# Swap by swap: a minibinder for a MoeZ-like sulfurtransferase

The most distinctive residue at this site is a phenylalanine on one of the target's strands, flanked by a tyrosine and an aspartate. The target is a MoeZ-like sulfurtransferase from Campylobacterales, possibly a single domain of it, and the binder has 69 residues. All structures and binding outcomes here were computed, not measured.

Target sequence: MSDKIPANVAVIDVRSATEYANGHIKGAINIEAGKLSATEFAAKLPKGKVVIMNCSAGGRSMEAFLKLKNAKVDVSKIFYFDANIKCDKSGTCEIKVNEPLG

Starting binder: MIVELEIEHHIKKGIDYVILRSLKDRYLALLLLPDGTAYARENEAEGKTPEEAIEKAEKYYKERGLIPN

Predicted structure:
């Protein structure tokens, strides 16, 4: 049983398959959102869960979120980490949350 | 912060938090915001328990207008 990601949450790694293979959040699902239309991406997302997307610096996750929102997909349970996340192949991650401007 | 991520989902007074656990008895409360961000300030949303992390985050975010009072 994975105690790292609860059953009502899904973590979606929106990076490339190569980046994912080089290290990712344990239990994250890789869906390279940049290669998909909004409809294709939405169809791949788990239903009935809080979805939290990540990439390395937050930019691709934000773009994936906006792609869904601009296509009028219901994004009320879809979020992205506002943080730099770097994981190695052993599964150890460093997280540095972004600093606001003031 | 070097972590083995353990994620918890908490709802308090209708506000959603995601809790990240570090390897050393520390918890970071990420606020799930309507604009899609899972947001935190490390020094303002950290605690020794999930409840303490949420409590600190709630106080900080209310003071900044990020969540209702």
């Amino acid at each position: 049983m994975s105690d790292k990601i609860p059953a009502n949450v899904a973590v979606i790694d929106v990076r490339s398959a190569t980046e994912y293979a080089n290290g990712h959040i344990k239990g994250a699902i890789n869906i390279e959102a940049g290669k998909l239309s909004a409809t294709e991406f939405a169809a791949k997302l788990p239903k009935g869960k809080v979805v939290i997307m990540n990439c390395s610096a937050g930019g691709r996750s934000m773009e994936a979120f906006l792609k869904l929102k601009n296509a009028k997909v219901d994004v009320s349970k879809i979020f992205y980490f506002d943080a730099n996340i770097k994981c190695d192949k052993s599964g150890t991650c460093e997280i540095k949350v972004n600093e606001p401007l003031g | 912060m070097i972590v083995e991520l353990e994620i918890e989902h908490h709802i308090k007074k209708g506000i959603d938090y995601v809790i990240l656990r570090s390897l050393k008895d520390r918890y970071l409360a990420l606020l799930l915001l309507p604009d899609g961000t899972a947001y935190a300030r490390e020094n303002e949303a950290e605690g020794k328990t999930p409840e303490e992390a949420i409590e600190k985050a709630e106080k900080y975010y209310k003071e900044r207008g990020l969540i209702p009072n």

The starting binder made backbone hydrogen bonds in three places: its N-terminal loop with target Cys93 and Ile95, its first strand with target Lys4, and its fourth strand with target Tyr80 and Asp82. Binder Leu30 and Ala38 rested against that phenylalanine, Phe81. Each step applied swaps to the running best, and residues below are the binder's unless marked as the target's.

## Step 1: Val3→Met and Glu4→Ile

The variant's predicted affinity was higher than the starting design's, and both swaps were kept. The N-terminal loop shifted register. Ile4 took over Val3's backbone bond to target Cys93 and its contacts with target Cys93 and Ile95, while Met3 moved against target Thr92 and Ile2 bonded to the target's Ile95 backbone. Glu4's salt bridge to target Lys26 was lost, but a hydrophobic side chain plausibly suited the new surroundings.

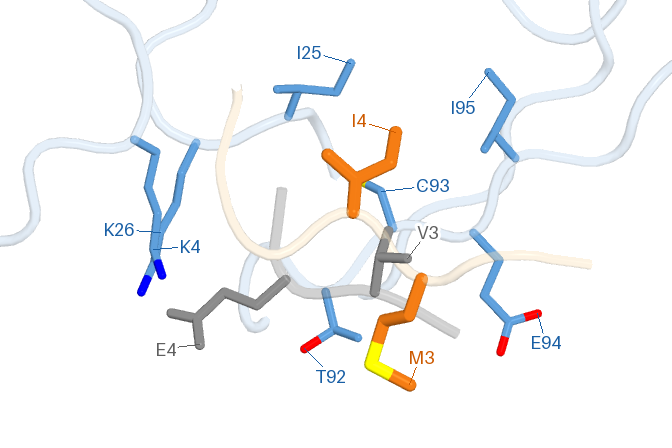
Glu4→Ile and Val3→Met near target Thr92, Cys93 and Ile95, with old side chains gray, new ones orange and target residues blue. Here and below, any dashes link polar atoms that lie close in one sampled model; some don't hold up in repeat predictions, and the text doesn't count them.

## Step 2: Thr37→Ala

Modelled binding was roughly preserved, and the running best stood. Both side chains on this fourth-strand position touched target Tyr80, so threonine's hydroxyl apparently added little.

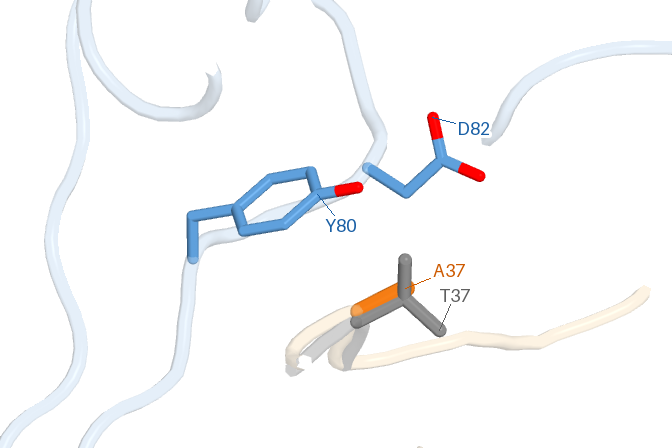
Thr37→Ala beside target Tyr80 and Asp82.

## Step 3: His9→Tyr and Asp16→Glu

In silico, affinity improved over the running best, and the pair was carried forward. On the first strand, His9 had hydrogen-bonded to target Asn8 and touched target Val9. Tyr9 gave up the bond but covered both target Val9 and Val50. On the second strand, Asp16 had no steady partner, whereas the longer Glu16 formed a salt bridge with target Lys77. Either change could have helped.

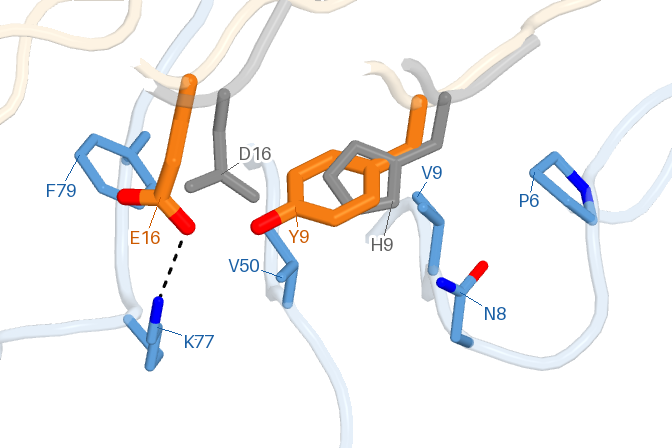
His9→Tyr and Asp16→Glu with target Asn8, Val9, Val50 and Lys77.

## Step 4: Leu20→Glu and Pro34→Asp

Predicted affinity turned out far lower. Leu20, on the second strand, had leaned on target Ile95, but Glu20 only grazed that residue and target Phe81. A carboxylate is probably costly in such a greasy spot. Loop residue 34 also lost its faint contact with target Phe65 and may share the blame.

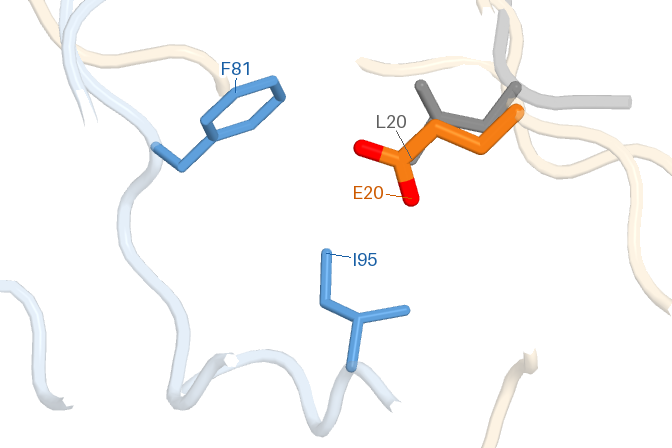
Leu20→Glu facing target Phe81 and Ile95.

## Step 5: Met1→Glu and Leu32→Phe

The prediction classed this pair as strongly affinity-reducing. Met1 had lain across target Glu94, Ile95 and Lys96. Glu1 held only the lysine and brought a like charge near target Glu94. On the third strand, Phe32 kept Leu32's contact with target Phe79 and added target Val50 and Ile52, yet Ala38 lost its hold on target Phe81 and Asp82. Repulsion, crowding or both may have been responsible.

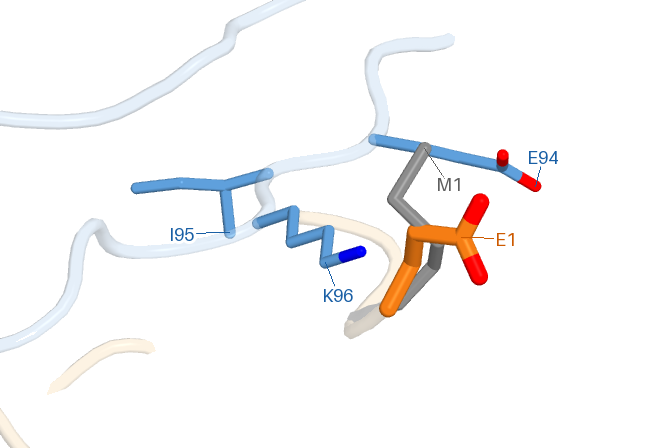
Met1→Glu near target Glu94, Ile95 and Lys96.

## Step 6: Thr37→Val and Arg41→Lys

The computed affinity seemed about the same, so neither swap was adopted here. Val37 stayed on target Tyr80 but left target Asp82. In the following loop, Lys41 retained arginine's contact with target Pro100 and paired with target Glu99, while Glu42 paired with target Lys96. These salt bridges brought no clear gain, perhaps because water competes for surface charges.

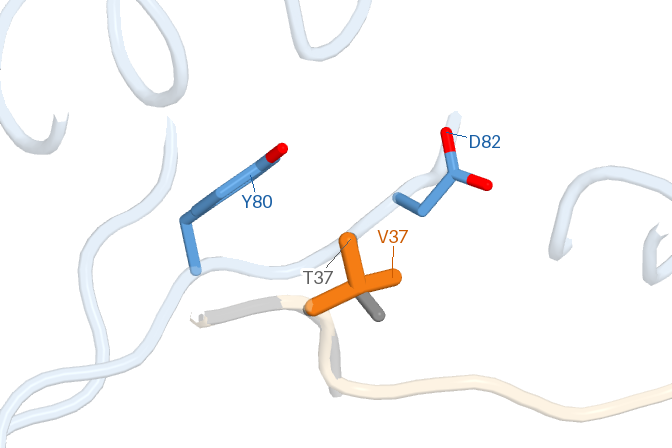
Thr37→Val next to target Tyr80 and Asp82.

## Step 7: Ile2→Asn and Tyr60→Ile

Predicted binding was severely impaired, and the binder took a different pose. Ile2 had held target Ile95 through both backbone and side chain. Asn2 instead sat by target Phe65, hydrogen-bonding to the backbone of target Val75, Ile78 and Tyr80. In the helix, residue 60 lost only a glancing contact with target Pro100, making the missing hydrophobic anchor the likelier cause.

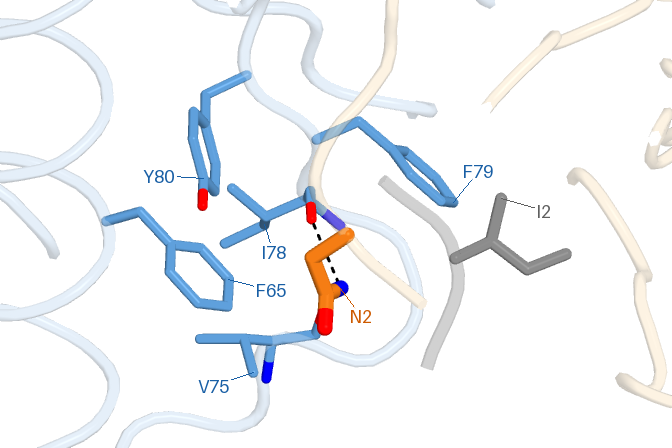
Ile2→Asn with target Phe65, Val75, Ile78 and Tyr80, the old binder laid onto the new pose.

## Step 8: Met1→Gln and Ala38→Pro

Modelled affinity declined relative to the running best. Gln1 kept only target Lys96 of methionine's three partners. Pro38 lost alanine's backbone bonds to target Tyr80 and Asp82, along with its contact with target Phe81. Proline has no amide hydrogen to donate, which likely disrupted the strand pairing.

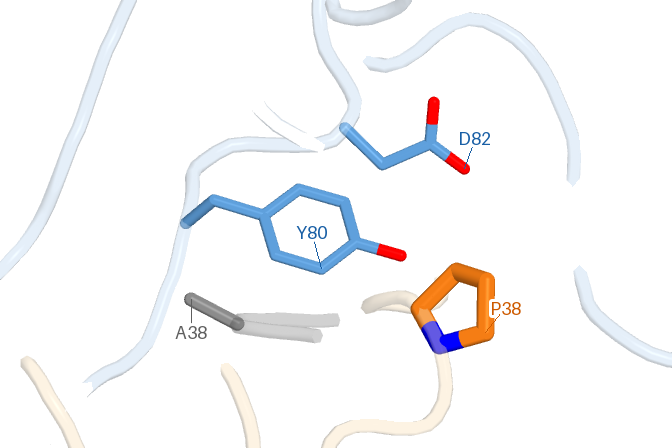
Ala38→Pro by target Tyr80 and Asp82, the old binder laid onto the new pose.

## Step 9: Glu8→Phe and Ala38→Glu

Computed affinity came out far lower, and no reliable binding pose emerged. Glu8, on the first strand, had merely brushed target Pro6, whereas Ala38 had sat against target Phe81. A larger, charged residue there is the more natural suspect, though there were no trustworthy new contacts to check.

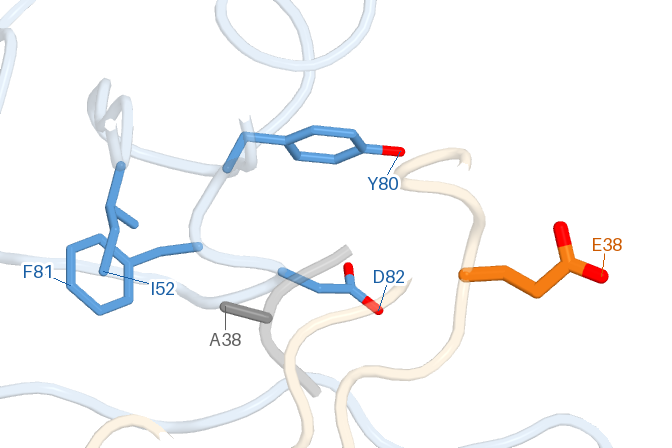
Ala38→Glu near target Tyr80, Phe81 and Asp82, the variant laid onto the earlier design's pose.

## Step 10: Thr37→Val, Tyr39→Arg, Arg41→Lys and Asn43→Ser

This set was predicted to be affinity-enhancing, and all four swaps were kept. Val37 retained threonine's partners, and Lys41 traded target Pro100 for a salt bridge with target Glu99. Arg39 settled against target Pro100, which tyrosine had hardly reached, while loop residue 43 had no steady contact either way. Elsewhere, Leu20 gained target Phe81 and Ala38 lost its bond to target Asp82. Since the swaps at 37 and 41 were neutral in step 6, Arg39 or Ser43 probably contributed, alone or in combination with the others.

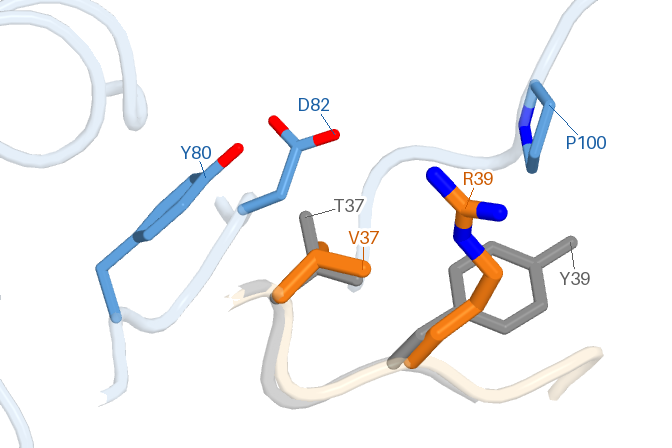
Thr37→Val and Tyr39→Arg with target Tyr80, Asp82 and Pro100.

## Step 11: Leu30→Phe

The variant appeared to have lower predicted affinity than the running best. Phe30, on the third strand, kept leucine's contact with target Phe81 and added target Ala83. However, Met1 slipped off target Ile95 and Lys96, and Ile2 lost its backbone bond. The bulkier ring may have gained contact locally at the N-terminal loop's expense.

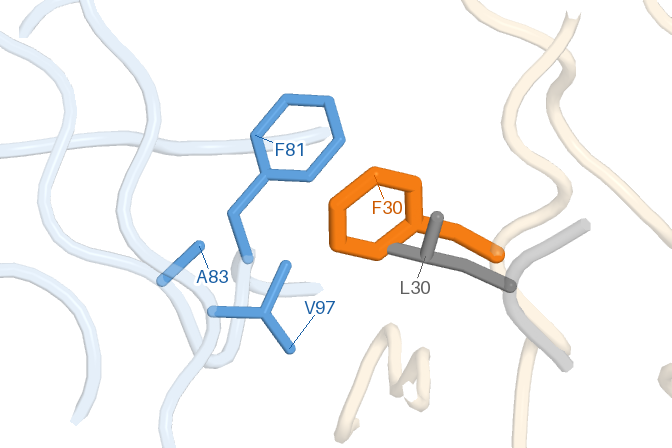
Leu30→Phe near target Phe81, Ala83 and Val97.

## Step 12: Leu5→His and Ala38→Gly

Modelled binding was badly impaired. Residue 5 only skimmed target Lys4 before and after. Gly38 lost both the backbone bond to target Tyr80 and the contact with target Phe81, suggesting that alanine's methyl group and stiffer backbone mattered.

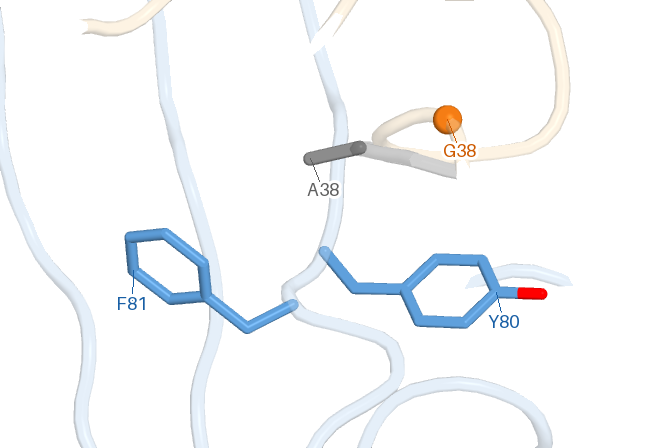
Ala38→Gly opposite target Tyr80 and Phe81.

## Step 13: Tyr61→Phe

Predicted affinity rose above the running best, and the swap was kept. Neither residue at this helix position steadily touched the target, so the contacts do not explain the gain.

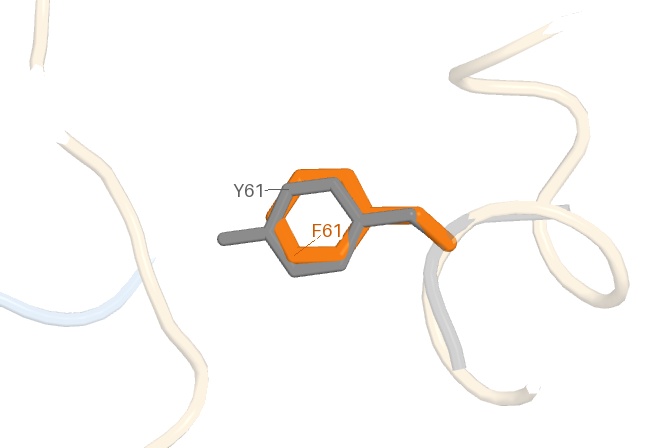
Tyr61→Phe, with no target residue close enough to be drawn.

## Step 14: Tyr9→Arg and Ala38→Lys

Computed affinity ended up far lower, with no dependable pose. Tyr9 had covered target Val9 and Val50, and Ala38 had met target Phe81. Long, charged side chains probably suited neither nonpolar patch.

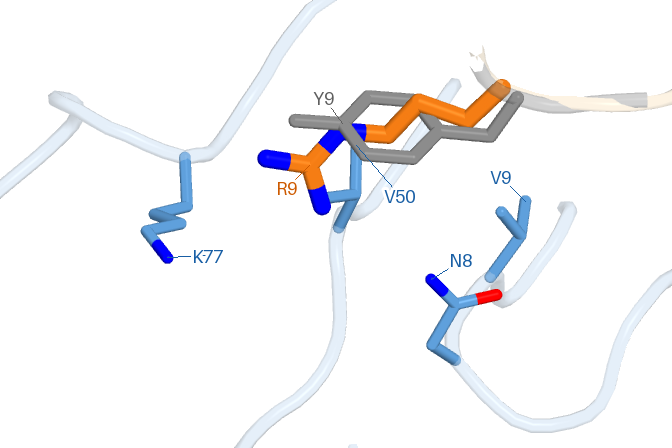
Tyr9→Arg near target Val9, Val50 and Lys77, the variant laid onto the earlier design's pose.

## Step 15: Ile4→Glu, Tyr9→Phe, Glu16→Asp and Lys41→Arg

The model rated this combination strongly affinity-reducing, and the pose shifted. Glu4 lost isoleucine's backbone bond to target Cys93 and its contact with target Ile95, and Met1 came away too. Phe9 left target Val50 for a cluster including target Val11, Ile52 and Phe81. Asp16 lost a marginal contact with target Phe79, while Arg41 kept the salt bridge to target Glu99. The loosened N-terminal loop is a plausible cause, though no swap was isolated.

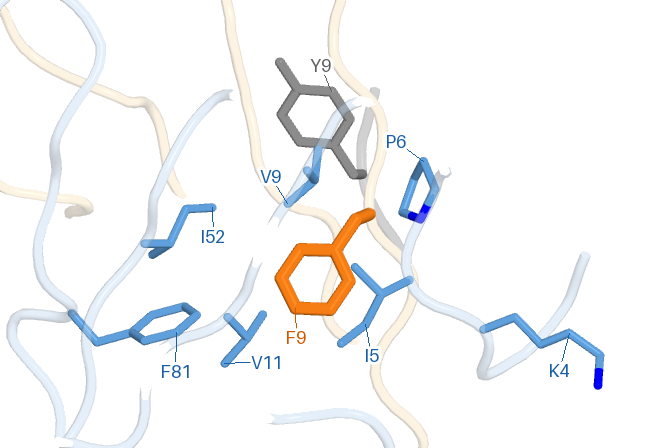
Tyr9→Phe among target Val9, Val11, Ile52 and Phe81, the old binder laid onto the new pose.

## Step 16: Leu20→Val

Predicted affinity was seemingly unchanged, and the running best stood. The shorter Val20 lost target Phe81 but kept target Ile95, while Ile4 picked up target Ile25, Cys93 and Glu94. Together with step 4, this suggests that staying nonpolar mattered more here than exact size.

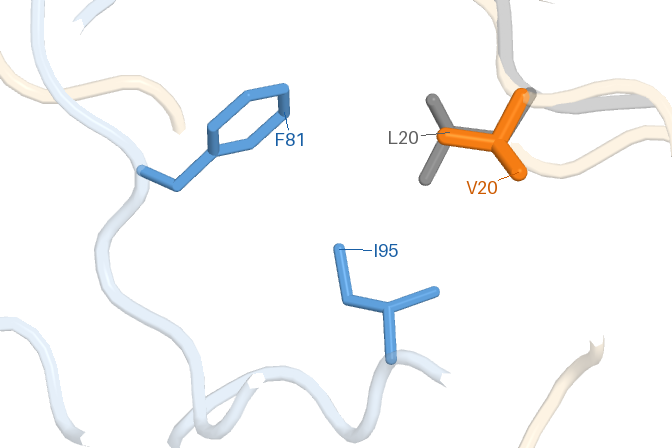
Leu20→Val beside target Phe81 and Ile95.

## What this target wants from a binder

The overall best came from step 13 and carried the swaps from steps 1, 3, 10 and 13. It was predicted to bind far better than the start, with a confidently modelled interface.

Final binder: MIMILEIEYHIKKGIEYVILRSLKDRYLALLLLPDGVARAKESEAEGKTPEEAIEKAEKYFKERGLIPN

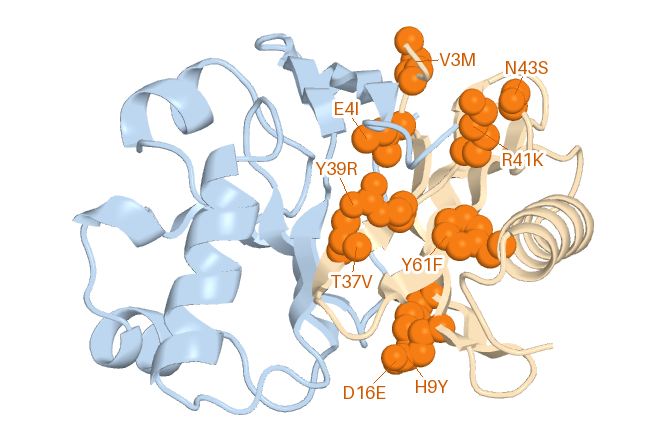
The whole final complex, with the target pale blue, the binder pale orange and side chains that differ from the start as orange spheres.

The predictions favor backbone pairing supported by well-fitted hydrophobic side chains. Met1, Ile2 and Ile4 gathered around target Ile95, with the two isoleucines bonding to the target's backbone. Gly36 and Ala38 paired with target Tyr80, and Val18, Leu20, Leu30 and Ala38 surrounded target Phe81. Tyr9 covered target Val9 and Val50, and Leu32 met target Phe79.

Position 37 tolerated several small residues, and position 20 accepted leucine or valine. At the rim, the final model paired Arg39, Lys41 and Glu42 with target Asp82, Glu99 and Lys96, respectively, although extra salt bridges did not guarantee a gain.

The predictions argue against phenylalanine at 30 and, less directly, against polar or charged residues at 1, 2, 4 and 20, arginine at 9, and phenylalanine at 32. Every variant that replaced Ala38 was also predicted to bind worse. Apart from Leu30→Phe, these warnings come from combined swaps, so they remain inferences.